# Mutating an antibody Fv against a Microgenomates carrier domain-containing protein

The target was a carrier domain-containing protein from the Microgenomates group.

Target sequence: MDRQDILKTIQTVCSETIGIDPKEITPHADLRDDLGLSLPDIANILTNLQAPLHLVIPKEQVKSLLVDMVTVEDIITFVEDELVMS

Starting Fv, numbered sequentially along each chain: VH: EVKLEESGGGLVQPGGSMKLSCVASRFNLEFVIMNWVRQSPEKGLEWVAQIAPELYDYATHYAESVKGRFTISRDDSKSSVYLQMNNLRAEDTGIYYCTGGIYGNWGQGTLVTVSA VL: DIVMTQAAPSVPVTPGESVSISCRSSKSLVNSRGFNMLYWFLQRPGQSPQLLIYRGTKRASGVPDRFSGSGSGTAFTLRISRVEAEDVGVYYCMQDLEFPYTFGAGTKLELK

Structure prediction before any mutation:
Amino acid sequence: MDRQDILKTIQTVCSETIGIDPKEITPHADLRDDLGLSLPDIANILTNLQAPLHLVIPKEQVKSLLVDMVTVEDIITFVEDELVMS
Amino acid sequence: EVKLEESGGGLVQPGGSMKLSCVASRFNLEFVIMNWVRQSPEKGLEWVAQIAPELYDYATHYAESVKGRFTISRDDSKSSVYLQMNNLRAEDTGIYYCTGGIYGNWGQGTLVTVSA
Amino acid sequence: DIVMTQAAPSVPVTPGESVSISCRSSKSLVNSRGFNMLYWFLQRPGQSPQLLIYRGTKRASGVPDRFSGSGSGTAFTLRISRVEAEDVGVYYCMQDLEFPYTFGAGTKLELK
Repeated sequence: MDRQDILKTIQTVCSETIGIDPKEITPHADLRDDLGLSLPDIANILTNLQAPLHLVIPKEQVKSLLVDMVTVEDIITFVEDELVMS
Repeated sequence: EVKLEESGGGLVQPGGSMKLSCVASRFNLEFVIMNWVRQSPEKGLEWVAQIAPELYDYATHYAESVKGRFTISRDDSKSSVYLQMNNLRAEDTGIYYCTGGIYGNWGQGTLVTVSA
Repeated sequence: DIVMTQAAPSVPVTPGESVSISCRSSKSLVNSRGFNMLYWFLQRPGQSPQLLIYRGTKRASGVPDRFSGSGSGTAFTLRISRVEAEDVGVYYCMQDLEFPYTFGAGTKLELK
């Protein structure tokens, strides 16, 4: 699964679970300052990426990741790393 | 598809009680701030209550008109949010919706009629 | 409480024309991160509210680009260009800056 496929999955999750415009979701977008997402919103996105990407992200890991999730790129990199390790 | 579905509405006498349910399908509520919003011809859309996820210690908030009478709760293992309504009044009559996040998903609503 | 005012209870329109719907708040809706905590909804007859615009100006997923939001602080406008028959319904603004969250009374869009 390449980076473009991961980005499209993130865009789909954001539009279907939160309702934001997928066109706003670019790799450089700041999750909070550009997209206006709250910490619960970011946690919700991570949680709902599990099924389409066949990932398991325990609740406590979701909470700890929020510290490091600043941009959409950070989510992409996390997913890439998880897919390599699996 | 993400789908919210409210249930539990119906006819009830003033002073009675009723519990509403909101069930999410294909959607994890674990980190979602959830709200009840009601609608009546007389008052239009009116926010009723909110419950935050565990990330925010399940904090709750209520409209003044329902405080002390209504209790919002959630069961994330069932992807469900509830509204316990006690001491119901005629002015509580309306269609009750659940919605969350930035309000991109709404259920179809459940009608509550409070009438003698 | 923040009072949300939609001064026009209804707006008649001819299909193909553009229309603007106004909403004012009794207090600035700008939060600490600089976002306007203002939302626009369309409720078509017999349907649930549908999100059109979030954070004052951002179009929700699946909403046609003929809908746009503008304004900041206490004054907001929803613009609908080239109105279509399916745009008929009641348009509501809402704030979620502070509790209690409050809605405007709605503006009904009617075809002439």

Every structure and binding effect described here was computed rather than measured.

## 1. VH F31M

VH F31, in CDR-H1, lay against target A43, N44 and V62. With methionine there, predicted engagement was impaired, and the parent sequence stayed. M31 kept those partners, but VH L55 left target L39, P40 and L66 for K63. The ring may therefore have helped organize the neighboring hydrophobic contacts.

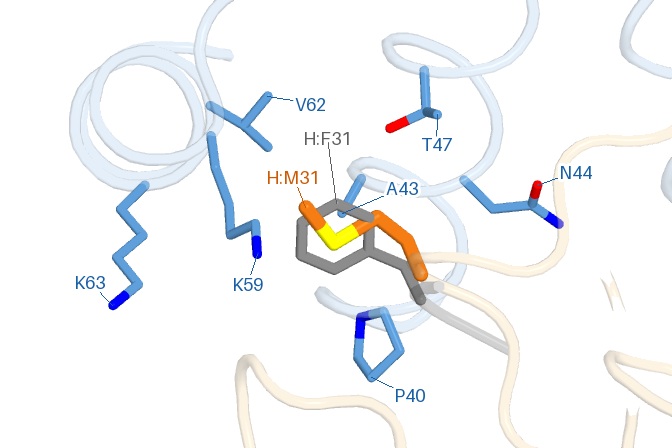
VH F31M, with the old side chain in gray, the new one in orange, and target residues including A43, N44 and V62 in blue. Each close-up shows one of several predicted models, with close polar atoms joined by dashes; the discussion ignores those that don't recur across predictions.

## 2. VH V32H/L55W and VL R33W

VH V32 touched target N44, and VH L55 covered target L39, P40 and L66. VL R33 lay against target R32 and formed a salt bridge with target D33. The variant was predicted to bind far less readily and was dropped. It could not be placed reliably, so crowding by larger rings and loss of the salt bridge were only possible explanations.

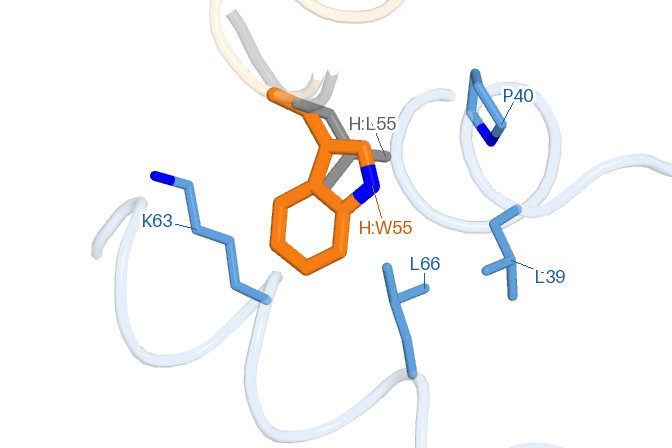
VH L55W laid onto the parent's pose, with target L39, P40, K63 and L66.

## 3. VH E30V and VL F35K/A60F

VH E30 formed a salt bridge with target K59, VL F35 rested on target R32, D33 and G36, and VL A60 grazed target G19. Modeling suggested much looser binding, so the parent sequence was kept. No dependable complex emerged. A lysine near target R32 might have been repelled, but no mutation could be blamed individually.

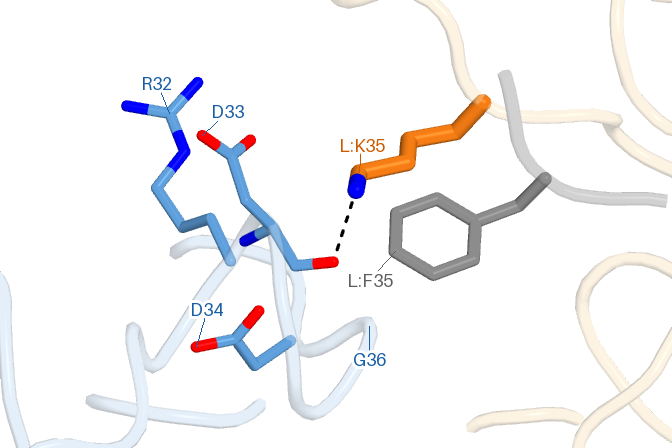
VL F35K with target R32, D33, D34 and G36.

## 4. VH E54Q

VH E54, in CDR-H2, also paired with target K59. Predicted recognition deteriorated with glutamine, which was not kept. Q54 only brushed target K59 and K63. Because glutamine is about the size of glutamate but neutral, the missing charge was the likely cause.

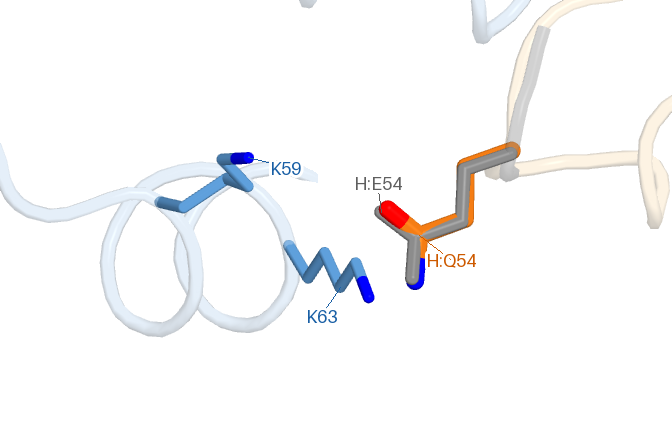
VH E54Q with target K59 and K63.

## 5. VL Y54I

VL Y54, a framework residue, sat against target I20. Isoleucine severely impaired predicted engagement and was rejected. The binding geometry became uncertain. Plausibly, a shorter, branched side chain could not replace the broad ring surface offered to target I20.

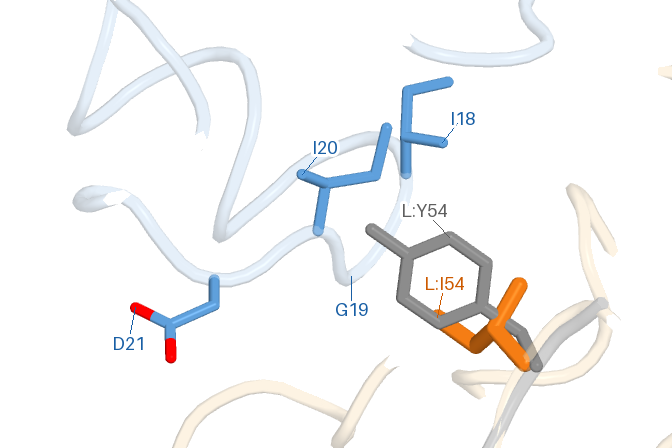
VL Y54I with target I18, G19, I20 and D21.

## 6. VH F31V/Y56L and VL S61R

VH F31 contacted target A43, N44 and V62, and VH Y56 met target P40. VL S61 touched target S15 and G19, sharing a backbone hydrogen bond with the latter. This variant was expected to bind less readily and was set aside.

VL R61 added a hydrogen bond to the target S15 backbone, and VH L56 still reached target P40. However, VH V31 fell short of target V62, and VH L55 lost its hydrophobic partners as it had with F31M. That again hinted at a role for the ring, without isolating it.

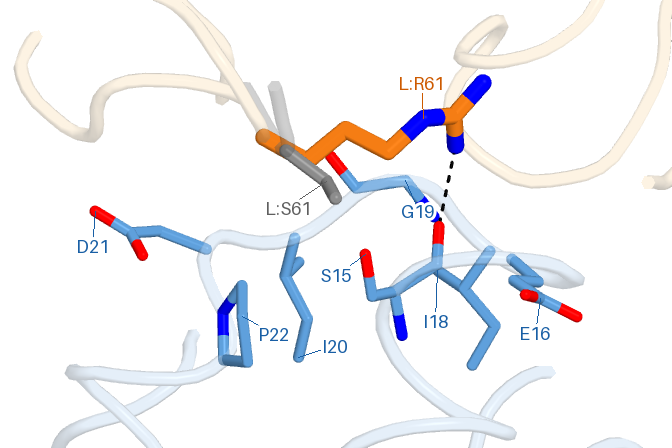
VL S61R with target S15, G19 and their neighbors.

## 7. VH E54D/L55K/Y56F

In CDR-H2, E54 paired with target K59, L55 covered target L39, P40 and L66, and Y56 leaned on target P40. The calculation pointed to much looser binding, and the parent sequence stood. No trustworthy structure resulted, although placing lysine's charge on a hydrophobic patch was a reasonable suspect.

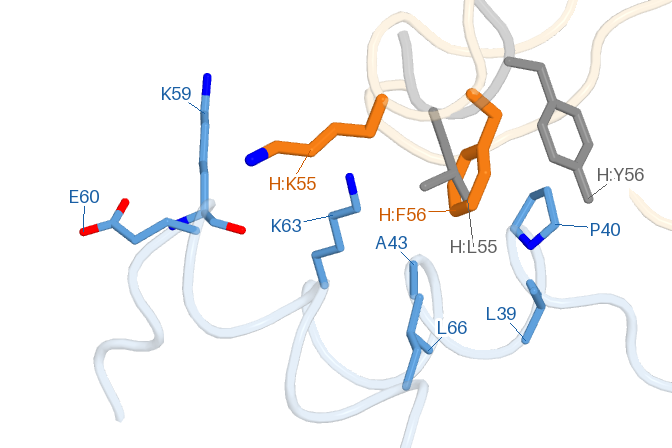
VH L55K/Y56F with target residues including L39, P40, K59 and L66.

## 8. VH G104L and VL R33G/Y54A

VH G104, in CDR-H3, just reached target I18. VL R33 engaged target R32 and D33, and VL Y54 covered target I20. Predicted recognition deteriorated sharply, and the variant was discarded. Its contacts could not be assigned, but truncating both VL side chains presumably sacrificed a salt bridge and aromatic packing.

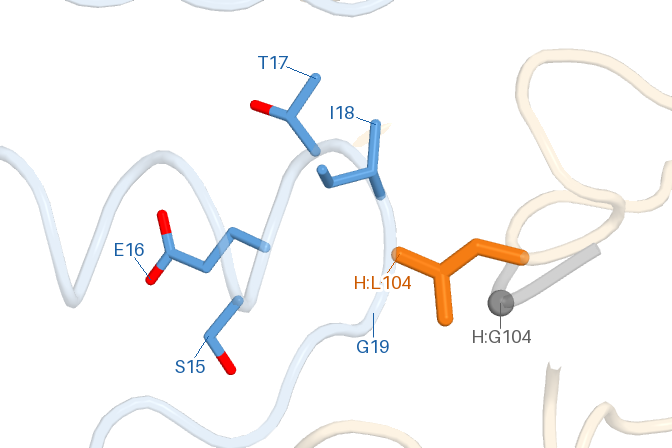
VH G104L with target S15 through G19.

## 9. VH N105L

VH N105, in CDR-H3, hydrogen-bonded to the backbone of target E16. Leucine enhanced predicted engagement, and this variant became the parent sequence. L105 made only light contact with target E16 and T17. Elsewhere, VH E54 settled against target K59, while VH V2 lost target T17. These small shifts did not clearly explain the gain.

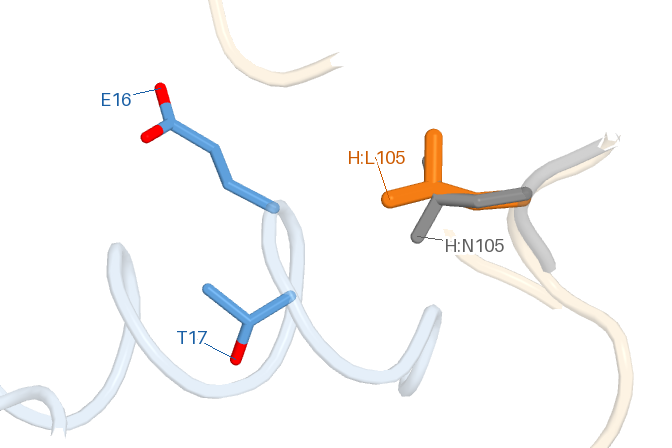
VH N105L with target E16 and T17.

## 10. VH I102F and VL Y54A/A60F

In the new parent, VH I102 rested on target I18, VL Y54 met target I20, and VL A60 skimmed target G19 and D21. The variant was predicted to bind far less readily and was not retained. Its placement was unresolved. Losing the VL Y54 ring may have contributed, given the result for Y54I alone.

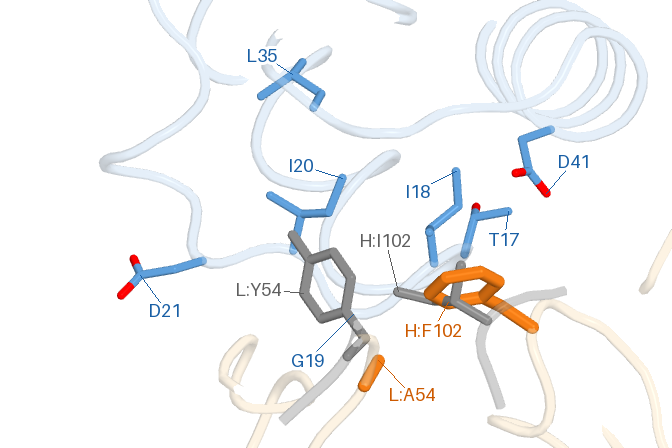
VH I102F and VL Y54A with target residues including I18, I20 and D41.

## 11. VH G104F

VH G104 lay at the edge of target I18 and G19. The modeled complex suggested that phenylalanine greatly loosened binding, so the parent sequence was unchanged.

The ring lay against both residues, and VH P53 gained target P40. However, backbone hydrogen bonds from VH N28 to target N48 and from VL K58 to target D34 disappeared, as did contact between VH F31 and target K59. In this background, fitting the ring apparently came at a cost elsewhere.

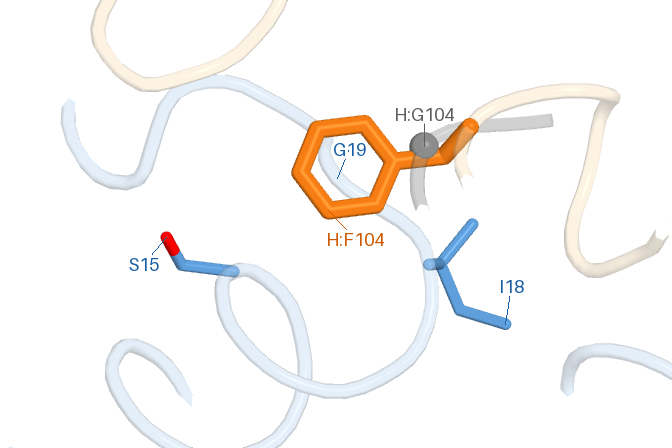
VH G104F with target S15, I18 and G19.

## 12. VH Y56F

VH Y56 leaned on target P40. With its hydroxyl removed, predicted recognition deteriorated, and tyrosine was kept. F56 still met target P40, but VH L55 no longer did, and VH E30 and F31 lost their packing against target K59. The hydroxyl had no evident target partner, so its contribution may have been indirect.

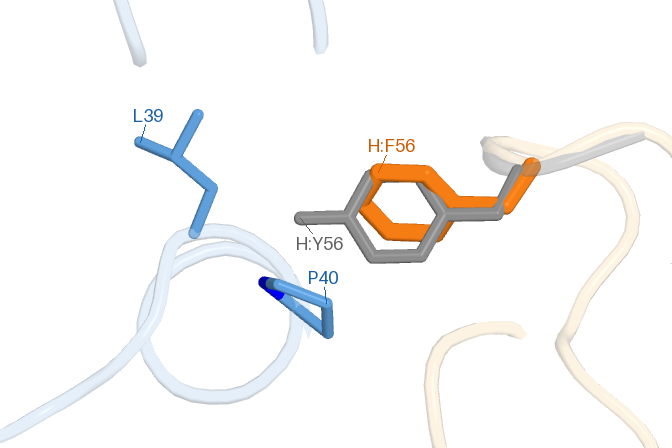
VH Y56F with target L39 and P40.

## 13. VH E30S/M34W/G104F

VH E30 formed a salt bridge with target K59, VH M34 in CDR-H1 had no lasting target contact, and VH G104 grazed target I18 and G19. Together, the mutations greatly enhanced predicted engagement, and all entered the parent sequence.

Neither VH S30 nor W34 touched the target consistently, while VH F104 covered target I18 and G19. VH F27 gained target E16 and N48, VH P53 gained target P40, and VH V32 lost target N44. Since G104F alone had been harmful, its effect evidently depended on its companions. W34 might have reshaped CDR-H1 from within, but no variant tested it separately.

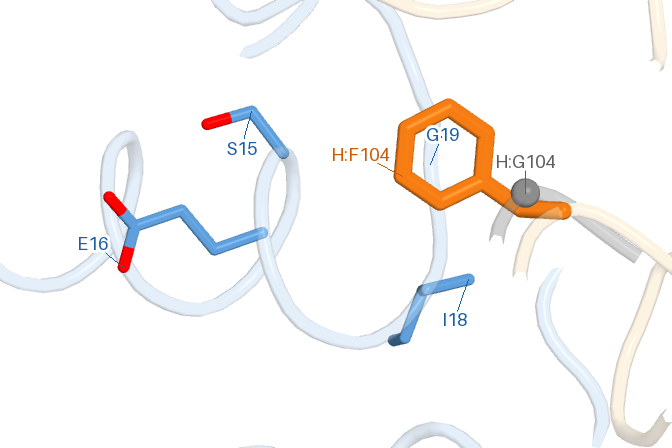
VH G104F with target S15, E16, I18 and G19.

## 14. VH F104M

VH F104 covered target I18 and G19. The methionine variant was computed to bind less readily, so phenylalanine stayed. M104 had the same partners, leaving the difference unexplained by contacts alone. A flat, rigid ring may have fitted the backbone around target G19 better than a flexible chain.

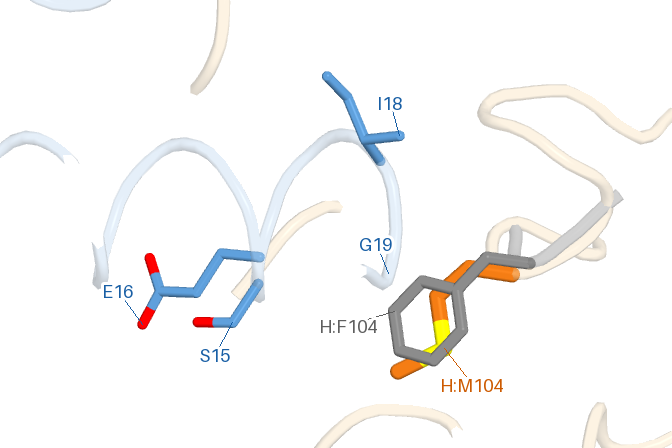
VH F104M with target S15, E16, I18 and G19.

## 15. VH F31Y/Y103F and VL A60Y

VH F31 now nestled among target A43, N44, T47, K59 and V62. VH Y103 had no persistent target partner, and VL A60 brushed target G19. Modeling indicated much looser binding, and the variant was dropped. No reliable arrangement was found. A buried hydroxyl at VH 31 or extra bulk at VL 60 could have been responsible.

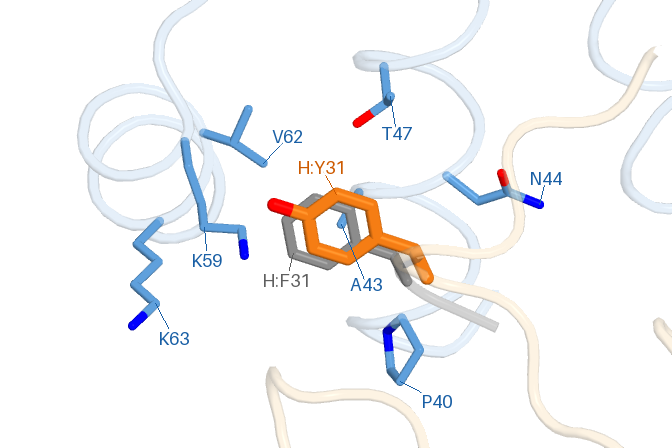
VH F31Y with target residues including A43, N44, T47, K59 and V62.

## 16. VH S30E/I102N/L105N

VH S30 had no regular target contact, VH I102 rested on target I18, and VH L105 skimmed target E16 and T17. The mutations at 30 and 105 restored the starting residues. Predicted recognition improved, and this became the parent sequence.

VH E30 recovered its salt bridge with target K59, VH N102 hydrogen-bonded to target D41, and VH N105 bonded to the target T17 backbone. VH F104 also reached target E16, VL Y54 bonded to the target D21 backbone, and VL K58 settled against target E24. Better polar pairing probably helped, although the credit could not be divided among the mutations.

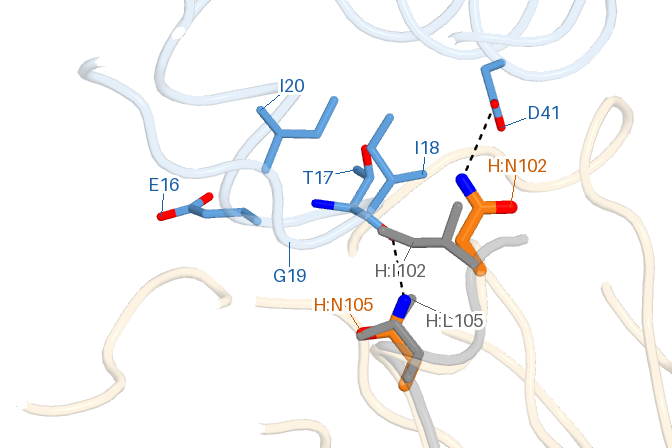
VH I102N/L105N with target residues including E16, T17, I18 and D41.

## 17. VH Y56W/G101I and VL R59K

VH Y56 contacted target P40, VH G101 just reached target T17 and I18, and VL R59 grazed target D21. Predicted engagement was impaired, and the parent sequence was retained.

VH W56 spread over target L39, P40 and L66, VH I101 met target I18 and N44, and VL K59 still grazed target D21. Despite further new contacts, VH E54 lost a salt bridge with target K63, VH F31 lost target K59, and VH P53 lost target P40. The added bulk may have displaced more useful interactions.

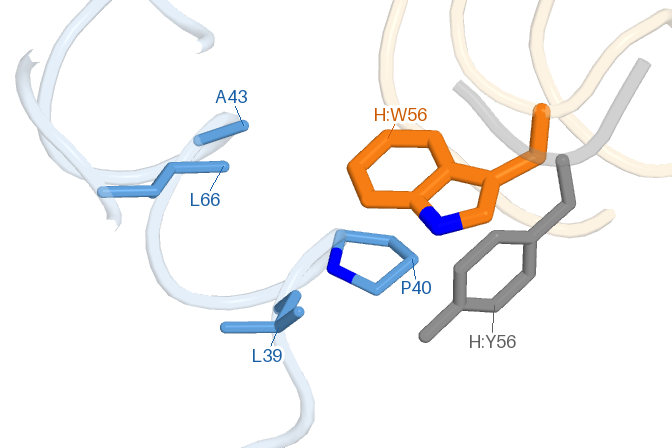
VH Y56W with target L39, P40, A43 and L66.

## The resulting Fv and what the predictions favored

Variant 16 was the best overall, with far better predicted binding than the starting Fv. Its net mutations were VH M34W/I102N/G104F, and VL was unchanged.

Final Fv: VH: EVKLEESGGGLVQPGGSMKLSCVASRFNLEFVIWNWVRQSPEKGLEWVAQIAPELYDYATHYAESVKGRFTISRDDSKSSVYLQMNNLRAEDTGIYYCTGGNYFNWGQGTLVTVSA VL: DIVMTQAAPSVPVTPGESVSISCRSSKSLVNSRGFNMLYWFLQRPGQSPQLLIYRGTKRASGVPDRFSGSGSGTAFTLRISRVEAEDVGVYYCMQDLEFPYTFGAGTKLELK

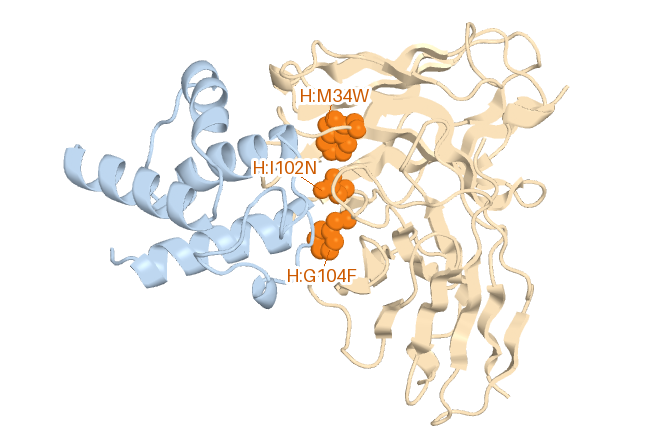
The whole final complex, with the target in pale blue, the binder in pale orange, and side chains that differ from the start as orange spheres.

The predictions favored closely fitted hydrophobic side chains in two areas. On the target helices, VH F31 met A43, N44 and V62, VH L55 covered L39, P40 and L66, and VH Y56 leaned on P40. Along target I18 to I20, the preferred partners were the aromatic rings of VL Y54 and VH F104, the latter only in designs that also carried VH W34.

Around these areas, the favored design matched charges and hydrogen bonds. Acidic VH E30 and E54 faced target K59, with E54 also reaching target K63, while basic VL R33 and K58 faced target D33 and E24, respectively. VH N102 offered an amide to target D41, and VH N28, VH N105, VL R55 and VL S61 made hydrogen bonds involving backbone atoms. VH 30 and 105 seemed more negotiable, since serine and leucine, respectively, also appeared there in improved variants.

The predictions argued against replacing the rings at VH 31 or VL 54 with aliphatic side chains, neutralizing VH E54, or removing the VH Y56 hydroxyl. Aromatics at VL 60 and tryptophan or lysine at VH 55 also looked risky, though they were tried only in combinations. Extra bulk was favored only when the surrounding sequence appeared able to accommodate it.